# Side-chain substitutions in a minibinder against a Massilia PEP-CTERM protein

The target is a PEP-CTERM sorting domain-containing protein from Massilia: MLKKLLCGAAMMACAMSAHAEVKVFDFSYQNFFQDYRDVTDILKGQFSVEDKNGDGVYGASELIAFKFVNHSYAPCANESGDNETSCSINSFSYQPGGLLNFSMDKTRRNDWSDTYYTARSGDRYGFTSWSSGGGQPYYTAYLWTENTQFSITAVPEPQTYMMLGAGLLALFGAARRRSASTAKLES

The starting design is an 86-residue minibinder: MNKEYLKELPEEELEKIIEALQNGTNVEVQGENIRMQVLVPDPERGDVVVGVRKKGKFIAFELEVDKNEESIEEFLKEVKEQVEKL

Backbone model:
Amino acid sequence: MLKKLLCGAAMMACAMSAHAEVKVFDFSYQNFFQDYRDVTDILKGQFSVEDKNGDGVYGASELIAFKFVNHSYAPCANESGDNETSCSINSFSYQPGGLLNFSMDKTRRNDWSDTYYTARSGDRYGFTSWSSGGGQPYYTAYLWTENTQFSITAVPEPQTYMMLGAGLLALFGAARRRSASTAKLES
Amino acid sequence: MNKEYLKELPEEELEKIIEALQNGTNVEVQGENIRMQVLVPDPERGDVVVGVRKKGKFIAFELEVDKNEESIEEFLKEVKEQVEKL
């Protein structure tokens, strides 16, 4: 049992080491103009990159994952109930301490609606929905203004916490096995 | 105005798109094998959302359009290019 746990912990540690080159960032924008009024809504996203050239600038070729307002643009995955989805990553760049730039599109189709998202940093986040039953489409957009505030932070690597947890389990397992071995010998 | 860019639509339906863009209003147009909606969310902005359904397929995209004739012609050309991907 302990050897299997230690092997499992070692494999998890190796996998976590393989992920040490991936960087994850949480970002948000707050304060927009929407539907002819100012709103204080917060639009949140997360992206991950691999730093391939060490120059401290991440481009679209280094982008591994990108989510904005609960929608994934990279990978372009079907979401709950979707029959079909498509995405475009028109541009992406990030320099830590500097500017985040992105332009993304996503289309989703399900049995009830077709939906189109536009995510363009510094410009707009747009949502359009067409019902399969017809009628007027629904449209709204969050527009960037001079009052829109940007925040971004590097996310601590989750593998660090998993490796600590696996290490603690391995230590507890070893201690328990030594105690059990002593008891078995007396039996 | 060069209306040949969108051959899938009758001329009167194409004129509705042009008028809608000039007036900053939404429009739905239809041809024999195509249905198209052009949305102008804010008449003071140039952002236009287009949804196209043709032969059971759907695409959507966003373009910037000014109310002048040259910009509208470029819009119609880009719409044609997107529709041809269907």

The site is mostly one face of a β-sheet. The target's Y116, W130 and Y139 form an aromatic patch, bordered by charged residues including R109, D114, R120, D123 and R124. The binder lays its second, third and fourth strands across this surface.

All structures and outcomes here are computed predictions, and none comes from an assay. Each variant is made from and compared with the template, the best design so far.

## F58V

F58V is predicted to impair binding severely. On the binder's fourth strand, F58 rests against the target's T107, R109, D114 and W130. Valine is probably too short to span them, although the variant yields no reliable pose to inspect. The starting design remains the template.

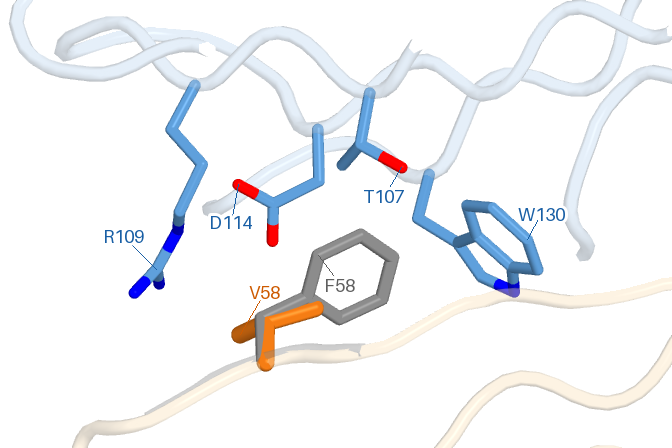
F58V is laid onto the earlier pose, with the old side chain gray, the new one orange, and target residues T107, R109, D114 and W130 blue. Only one of the repeated predictions is pictured each time, with dashes for its possible hydrogen bonds; the text follows the consensus of the predictions, so the two can differ.

## R53M

Predicted binding is weaker with R53M. The binder's R53, on the third strand, forms a salt bridge with target D114 and leans on W130. Methionine offers length without charge or a hydrogen-bond donor, so losing the link to D114 is a plausible cause, but the variant cannot be placed with confidence. Arginine stays.

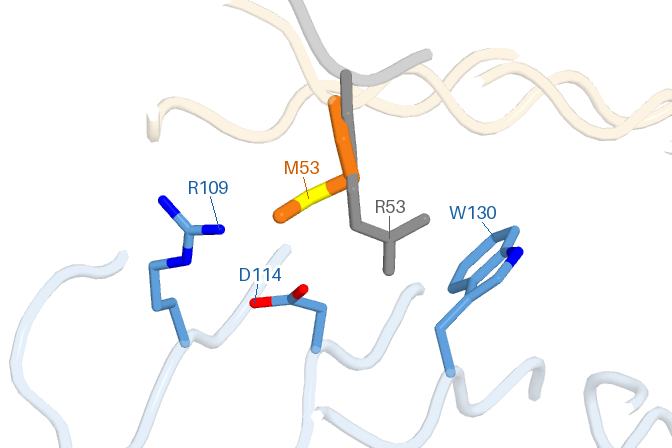
R53M is shown with target residues R109, D114 and W130.

## Q37N, P41I and V49I

Together, Q37N, P41I and V49I are predicted to boost binding greatly, and this variant becomes the template. On the second strand, N37 still touches target W130 but lacks the glutamine's hydrogen bond, while I41 takes over the proline's contact with Y139. On the third strand, I49 keeps target Y116 and W130 and exchanges T128 for Y139.

The binder's L39 also reaches Y139, and its E28 and R35 gain hydrogen bonds to the target backbone, while its R45 and E62 lose some packing. Better nonpolar coverage of Y139 may explain the gain, though this variant cannot separate the three substitutions.

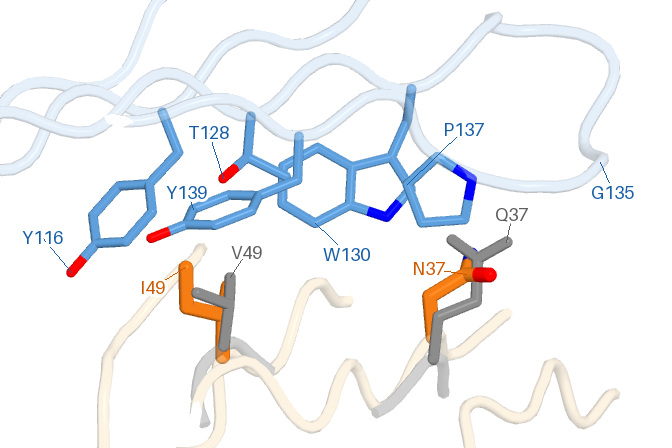
V49I and Q37N appear with target residues Y116, T128, W130, G135, P137 and Y139.

## D47E

D47E leaves predicted binding about the same. Either acid at this third-strand position pairs with target R124, so reach does not seem limiting. Elsewhere, the binder's E62 gains contact with target Y116 and T118, and its R45 loses the salt bridge to D123. The template keeps aspartate.

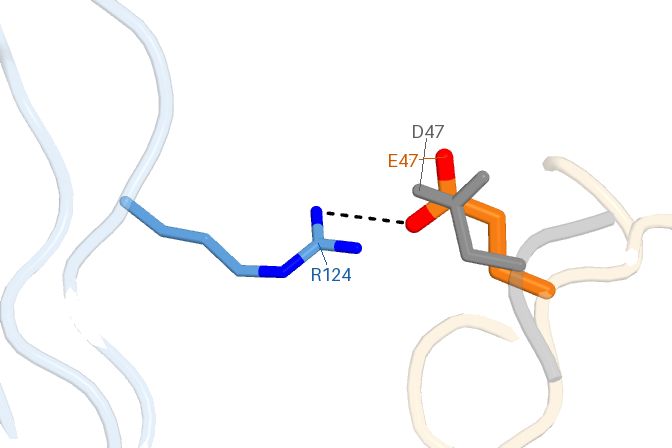
D47E is shown beside target R124.

## I41Q

I41Q is expected to hurt binding badly. Glutamine still lies against target Y139, as isoleucine does, and even adds hydrogen bonds to Y139 and R124. Those bonds may not repay the cost of stripping water from an amide and giving up a hydrophobic partner for the ring. Isoleucine is retained.

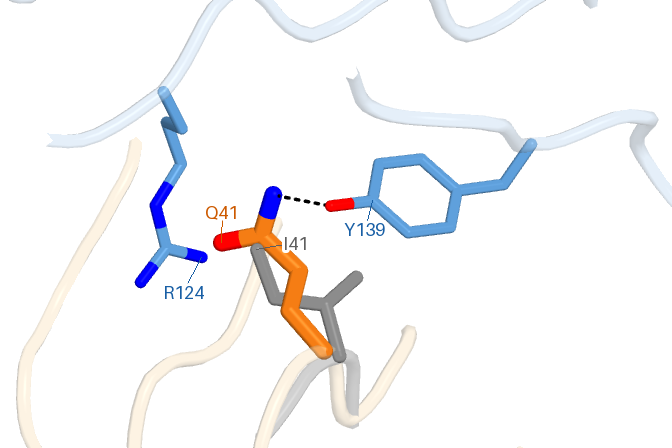
I41Q is shown with target residues R124 and Y139.

## E62D

With E62D, predicted binding is essentially unchanged. The shorter acid on the fourth strand preserves the salt bridges to target R120 and R124 and the backbone hydrogen bond to Y116. It also sits near the like-charged target D105, and the binder's E28 loses its bond to the G135 backbone, with no evident net cost. The template stays as it is.

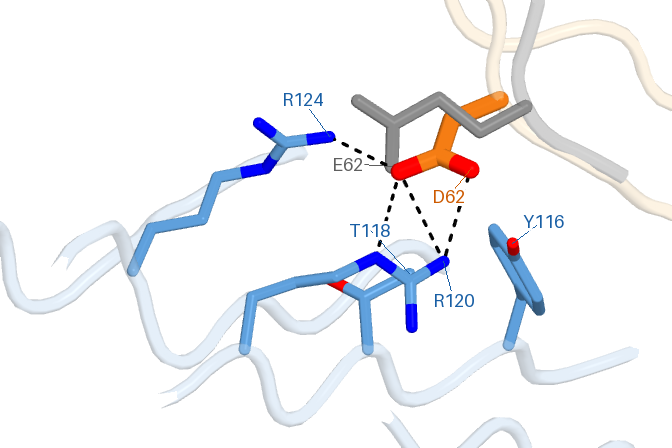
E62D appears with target residues Y116, T118, R120 and R124.

## N37G, E44D and R45F

The variant combining N37G, E44D and R45F is far inferior by the score and is set aside. Glycine gives up most of N37's contact with target W130. In the binder's loop, R45 pairs with target D123, whereas phenylalanine finds no lasting partner, and neither acid at 44 engages the target steadily. New contacts from the binder's R35 and L39 do not compensate. Either loss could matter, as could a strand loosened by glycine.

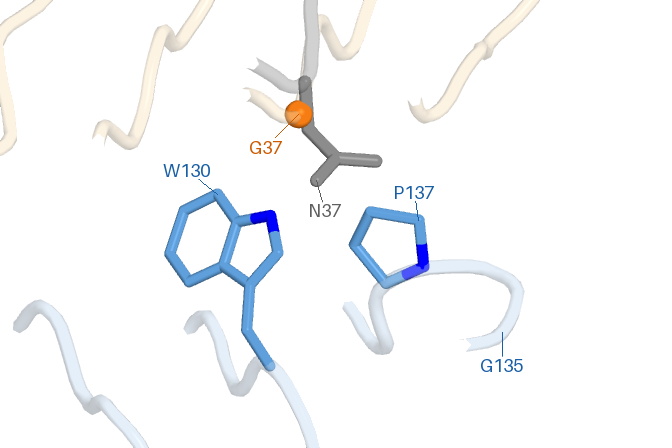
N37G is shown with target residues W130, G135 and P137.

## D47I, I49V, F58W and F61G

D47I, I49V, F58W and F61G together make little difference to predicted binding, and none is carried forward. I47 forfeits the salt bridge to target R124, and V49 no longer reaches Y139. W58 holds target R109, D114 and W130 but not T107, while binder position 61 only grazes Y116 before and after. Another aromatic ring thus seems acceptable at 58, although gains and losses may be cancelling.

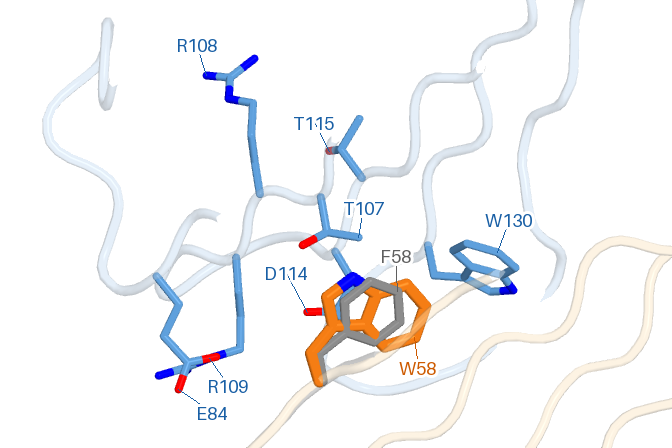
F58W is shown among target residues including T107, R109, D114 and W130.

## F58T

F58T is predicted to diminish binding. Threonine touches target D114 and hydrogen-bonds to it, but abandons the ring's contacts with T107, R109 and W130. Taken with the valine and tryptophan variants, this suggests that the position needs a broad side chain. Phenylalanine stays.

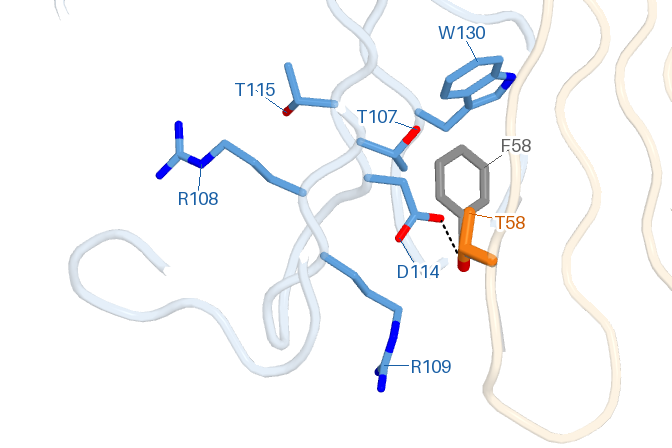
F58T appears with target residues T107, R108, R109, D114, T115 and W130.

## N37M, I41P, G51F and A60V

Predicted binding holds roughly level with N37M, I41P, G51F and A60V, so the template is unchanged. M37 adds target P137 to its W130 contact, and P41 still meets Y139. On the third strand, F51 covers target D114, Y116, T128 and W130, where glycine hardly touches the surface. On the fourth, V60 keeps Y116 but trades W130 for T107.

The binder's I49 and F58 also lose W130. The new ring may therefore be displacing existing packing as much as adding to it.

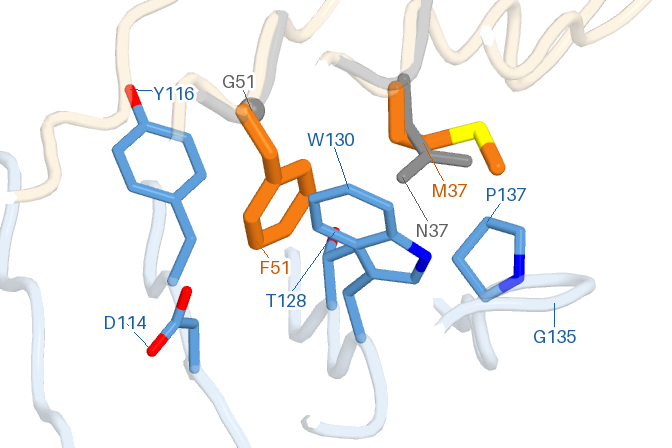
N37M and G51F are shown with target residues D114, Y116, T128, W130, G135 and P137.

## A60H

Predicted binding is much weaker with A60H. The binder's alanine tucks against target Y116 and W130, whereas histidine contacts Y116 and D114. Both this position and the binder's I49 lose W130, which suggests that the imidazole is too bulky and pries the surfaces apart locally. Alanine is kept.

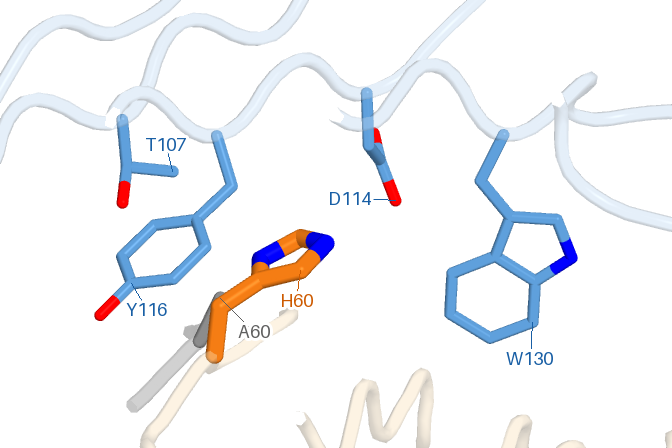
A60H is shown with target residues T107, D114, Y116 and W130.

## D42L

D42L is expected to hurt binding and is not adopted. Aspartate and leucine at this second-strand position both merely brush target R124. The binder's E28 loses its hydrogen bond to the target's G135 backbone, but that also happens harmlessly with E62D, so the contacts do not explain this result.

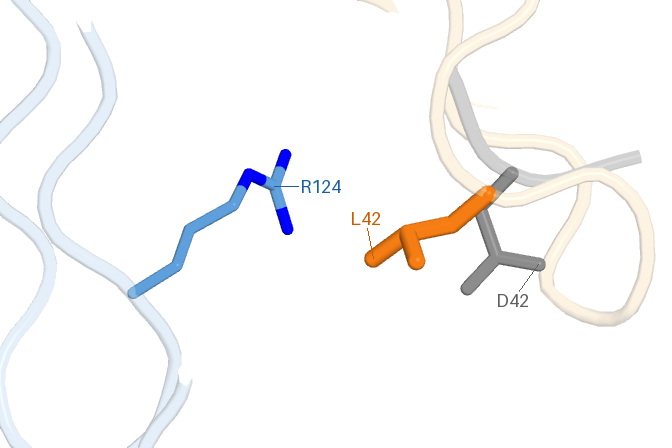
D42L appears beside target R124.

## N37M

On its own, N37M is predicted to improve binding, and it enters the template. Where asparagine touches only target W130, methionine reaches T128, W130 and P137. A long, flexible, nonpolar side chain plausibly suits the tryptophan and proline rings.

The neighbours adjust too. The binder's E28 and R53 gain contact with W130 as its I49 loses it, its L39 leaves Y139, and its R35 releases the S132 backbone.

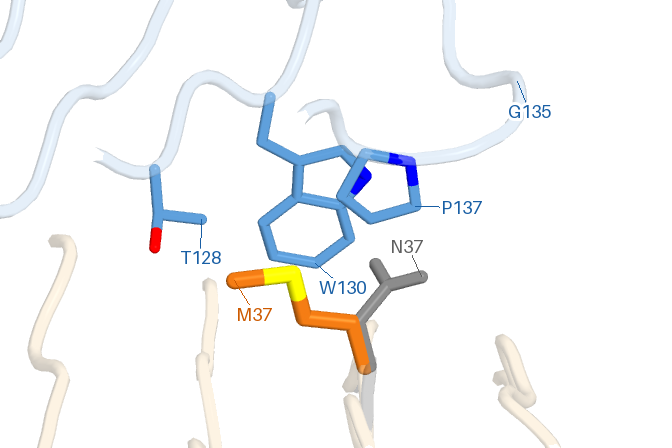
N37M is shown with target residues T128, W130, G135 and P137.

## I41P

The reversion I41P is predicted to diminish binding sharply, so isoleucine stays. Both residues touch target Y139, and the contacts alone do not account for the drop. Proline lacks a backbone NH and fits β-strands poorly, and it may also cover the ring less well. The result supports a role for P41I in the earlier triple substitution, and suggests that other changes offset the proline in the G51F-containing variant.

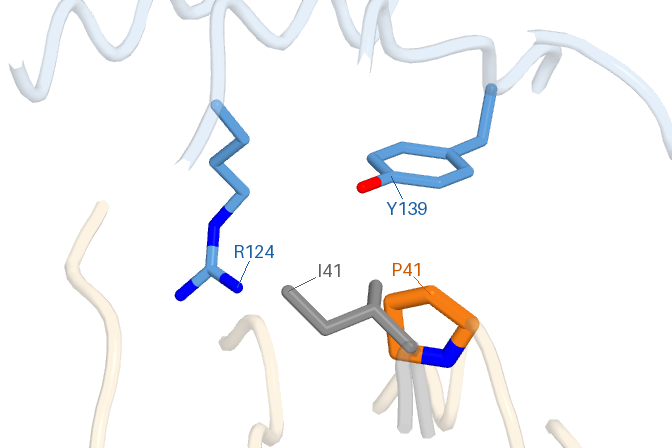
I41P appears with target residues R124 and Y139.

## N26S, R45N and R53E

N26S, R45N and R53E are together expected to impair binding greatly, and the template stands. In the binder's loops, S26 loses a marginal contact with target Q136, and N45 loses the salt bridge to D123. E53 pairs with target R109, but puts a negative charge beside D114 and gives up the arginine's contacts with W130, S131 and S132. The pose shifts, and the binder's D47 separates from R124. Disrupted charge pairing is a likely cause, though no single substitution can be blamed.

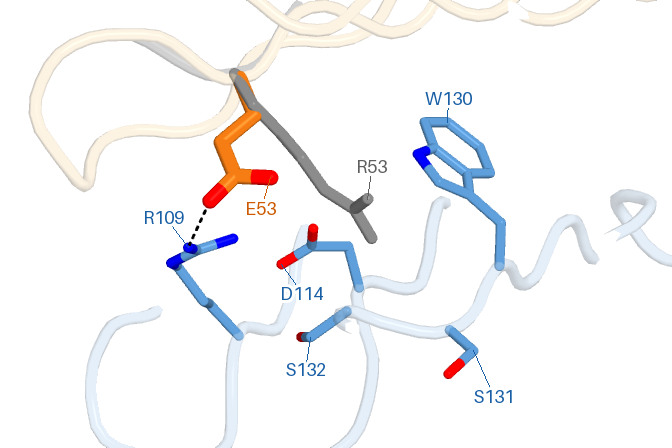
R53E is shown with target residues R109, D114, W130, S131 and S132.

## M37N, D47E, R53W and K57R

Predicted binding is stronger with M37N, D47E, R53W and K57R, and all four pass into the template. W53 replaces the salt bridge to target D114 with a hydrogen bond and still lies against W130. On the fourth strand, R57 forms a salt bridge with target E84, which lysine scarcely reaches. N37 gives up T128 and P137 but hydrogen-bonds to W130, and E47 keeps R124.

The binder's I49 and A60 also regain W130, and its L39 regains Y139. The credit belongs to the set, but comparison with R53M hints that donating a hydrogen bond to D114 matters more than carrying a charge.

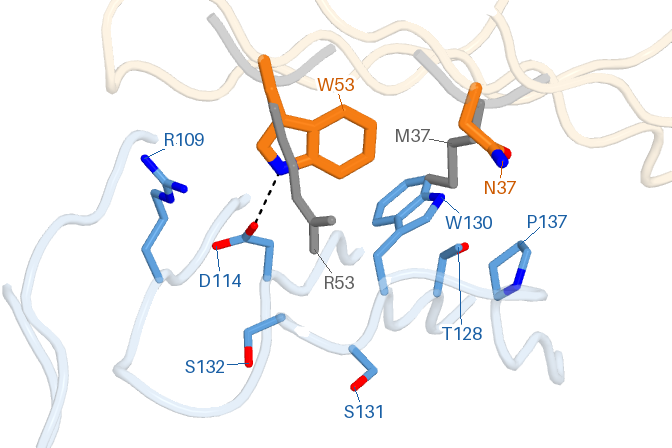
R53W and M37N are shown among target residues including D114, T128, W130 and P137.

## N37V

N37V is inferior by the score. Valine cannot make the asparagine's hydrogen bond to target W130 and hardly reaches the ring, and the binder's A60 loses W130 as well. Since methionine is favored in an earlier template, the trouble is probably valine's short, branched shape more than its hydrophobicity. Asparagine remains.

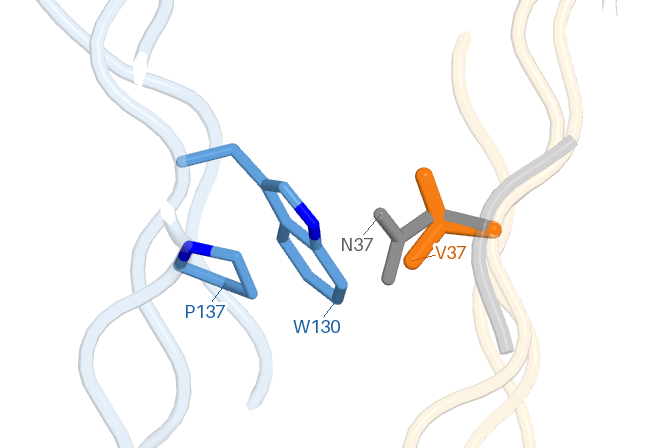
N37V appears with target residues W130 and P137.

## A60K

A60K is predicted to impair binding heavily and is not kept. No dependable pose emerges, but a long, charged side chain would presumably be hard to accommodate where the alanine methyl meets target Y116 and W130. That reading agrees with the histidine result.

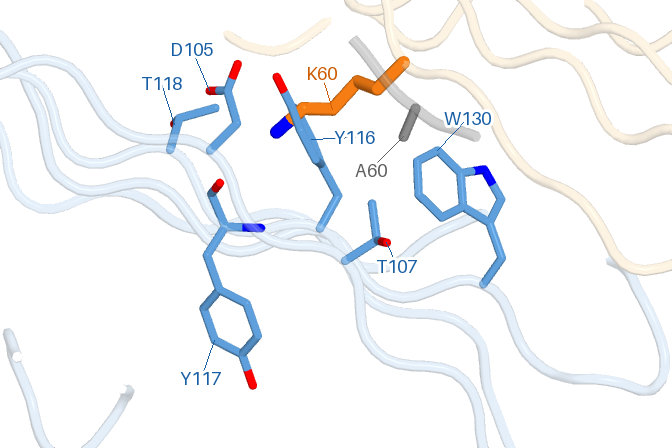
A60K is laid onto the earlier pose, among target residues including T107, Y116, T118 and W130.

## The final design and what the target favors

The best design carries Q37N, P41I, D47E, V49I, R53W and K57R relative to the start. Its predicted binding is far stronger, and its interface is modelled with confidence.

Its sequence is: MNKEYLKELPEEELEKIIEALQNGTNVEVQGENIRMNVLVIDPERGEVIVGVWKKGRFIAFELEVDKNEESIEEFLKEVKEQVEKL

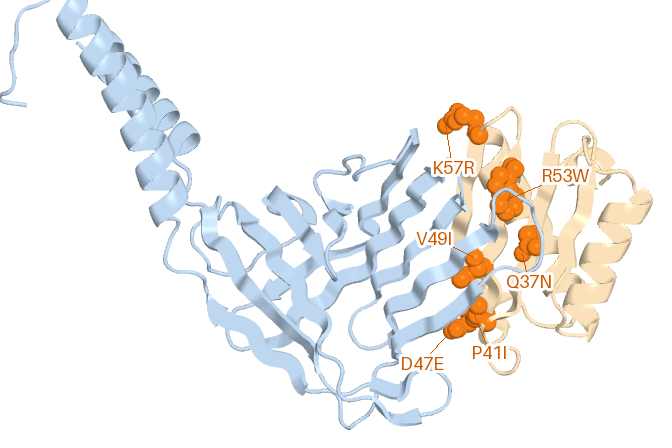
The final complex shows the target in pale blue and the binder in pale orange, with side chains that differ from the start as orange spheres.

The predictions favor a binder sheet that fits closely over the target's Y116, W130 and Y139. Aliphatic side chains at binder positions 39, 41 and 49 surround Y139, with the clearest evidence for isoleucine at 41. Around W130, the preference is for an aromatic ring at 58, a small residue at 60, and a side chain at 37 that reaches the tryptophan, either methionine or asparagine depending on its neighbours. Position 53 does best when it touches W130 and offers D114 a hydrogen-bond donor, as arginine and tryptophan can.

At the rim, the favored design matches charges: binder R45 with target D123, R57 with E84, E47 with R124, and E62 with R120 and R124. Either acid serves at 47 and 62, while the evidence for the arginines at 45 and 57 comes only from combined substitutions.

The predictions argue against proline or glutamine at 41, small residues at 58, histidine or lysine at 60, valine at 37, methionine at 53 and leucine at 42. Glycine at 37 and glutamate at 53 are also suspect. An added hydrogen bond is not expected to help here when it costs a well-fitted nonpolar side chain.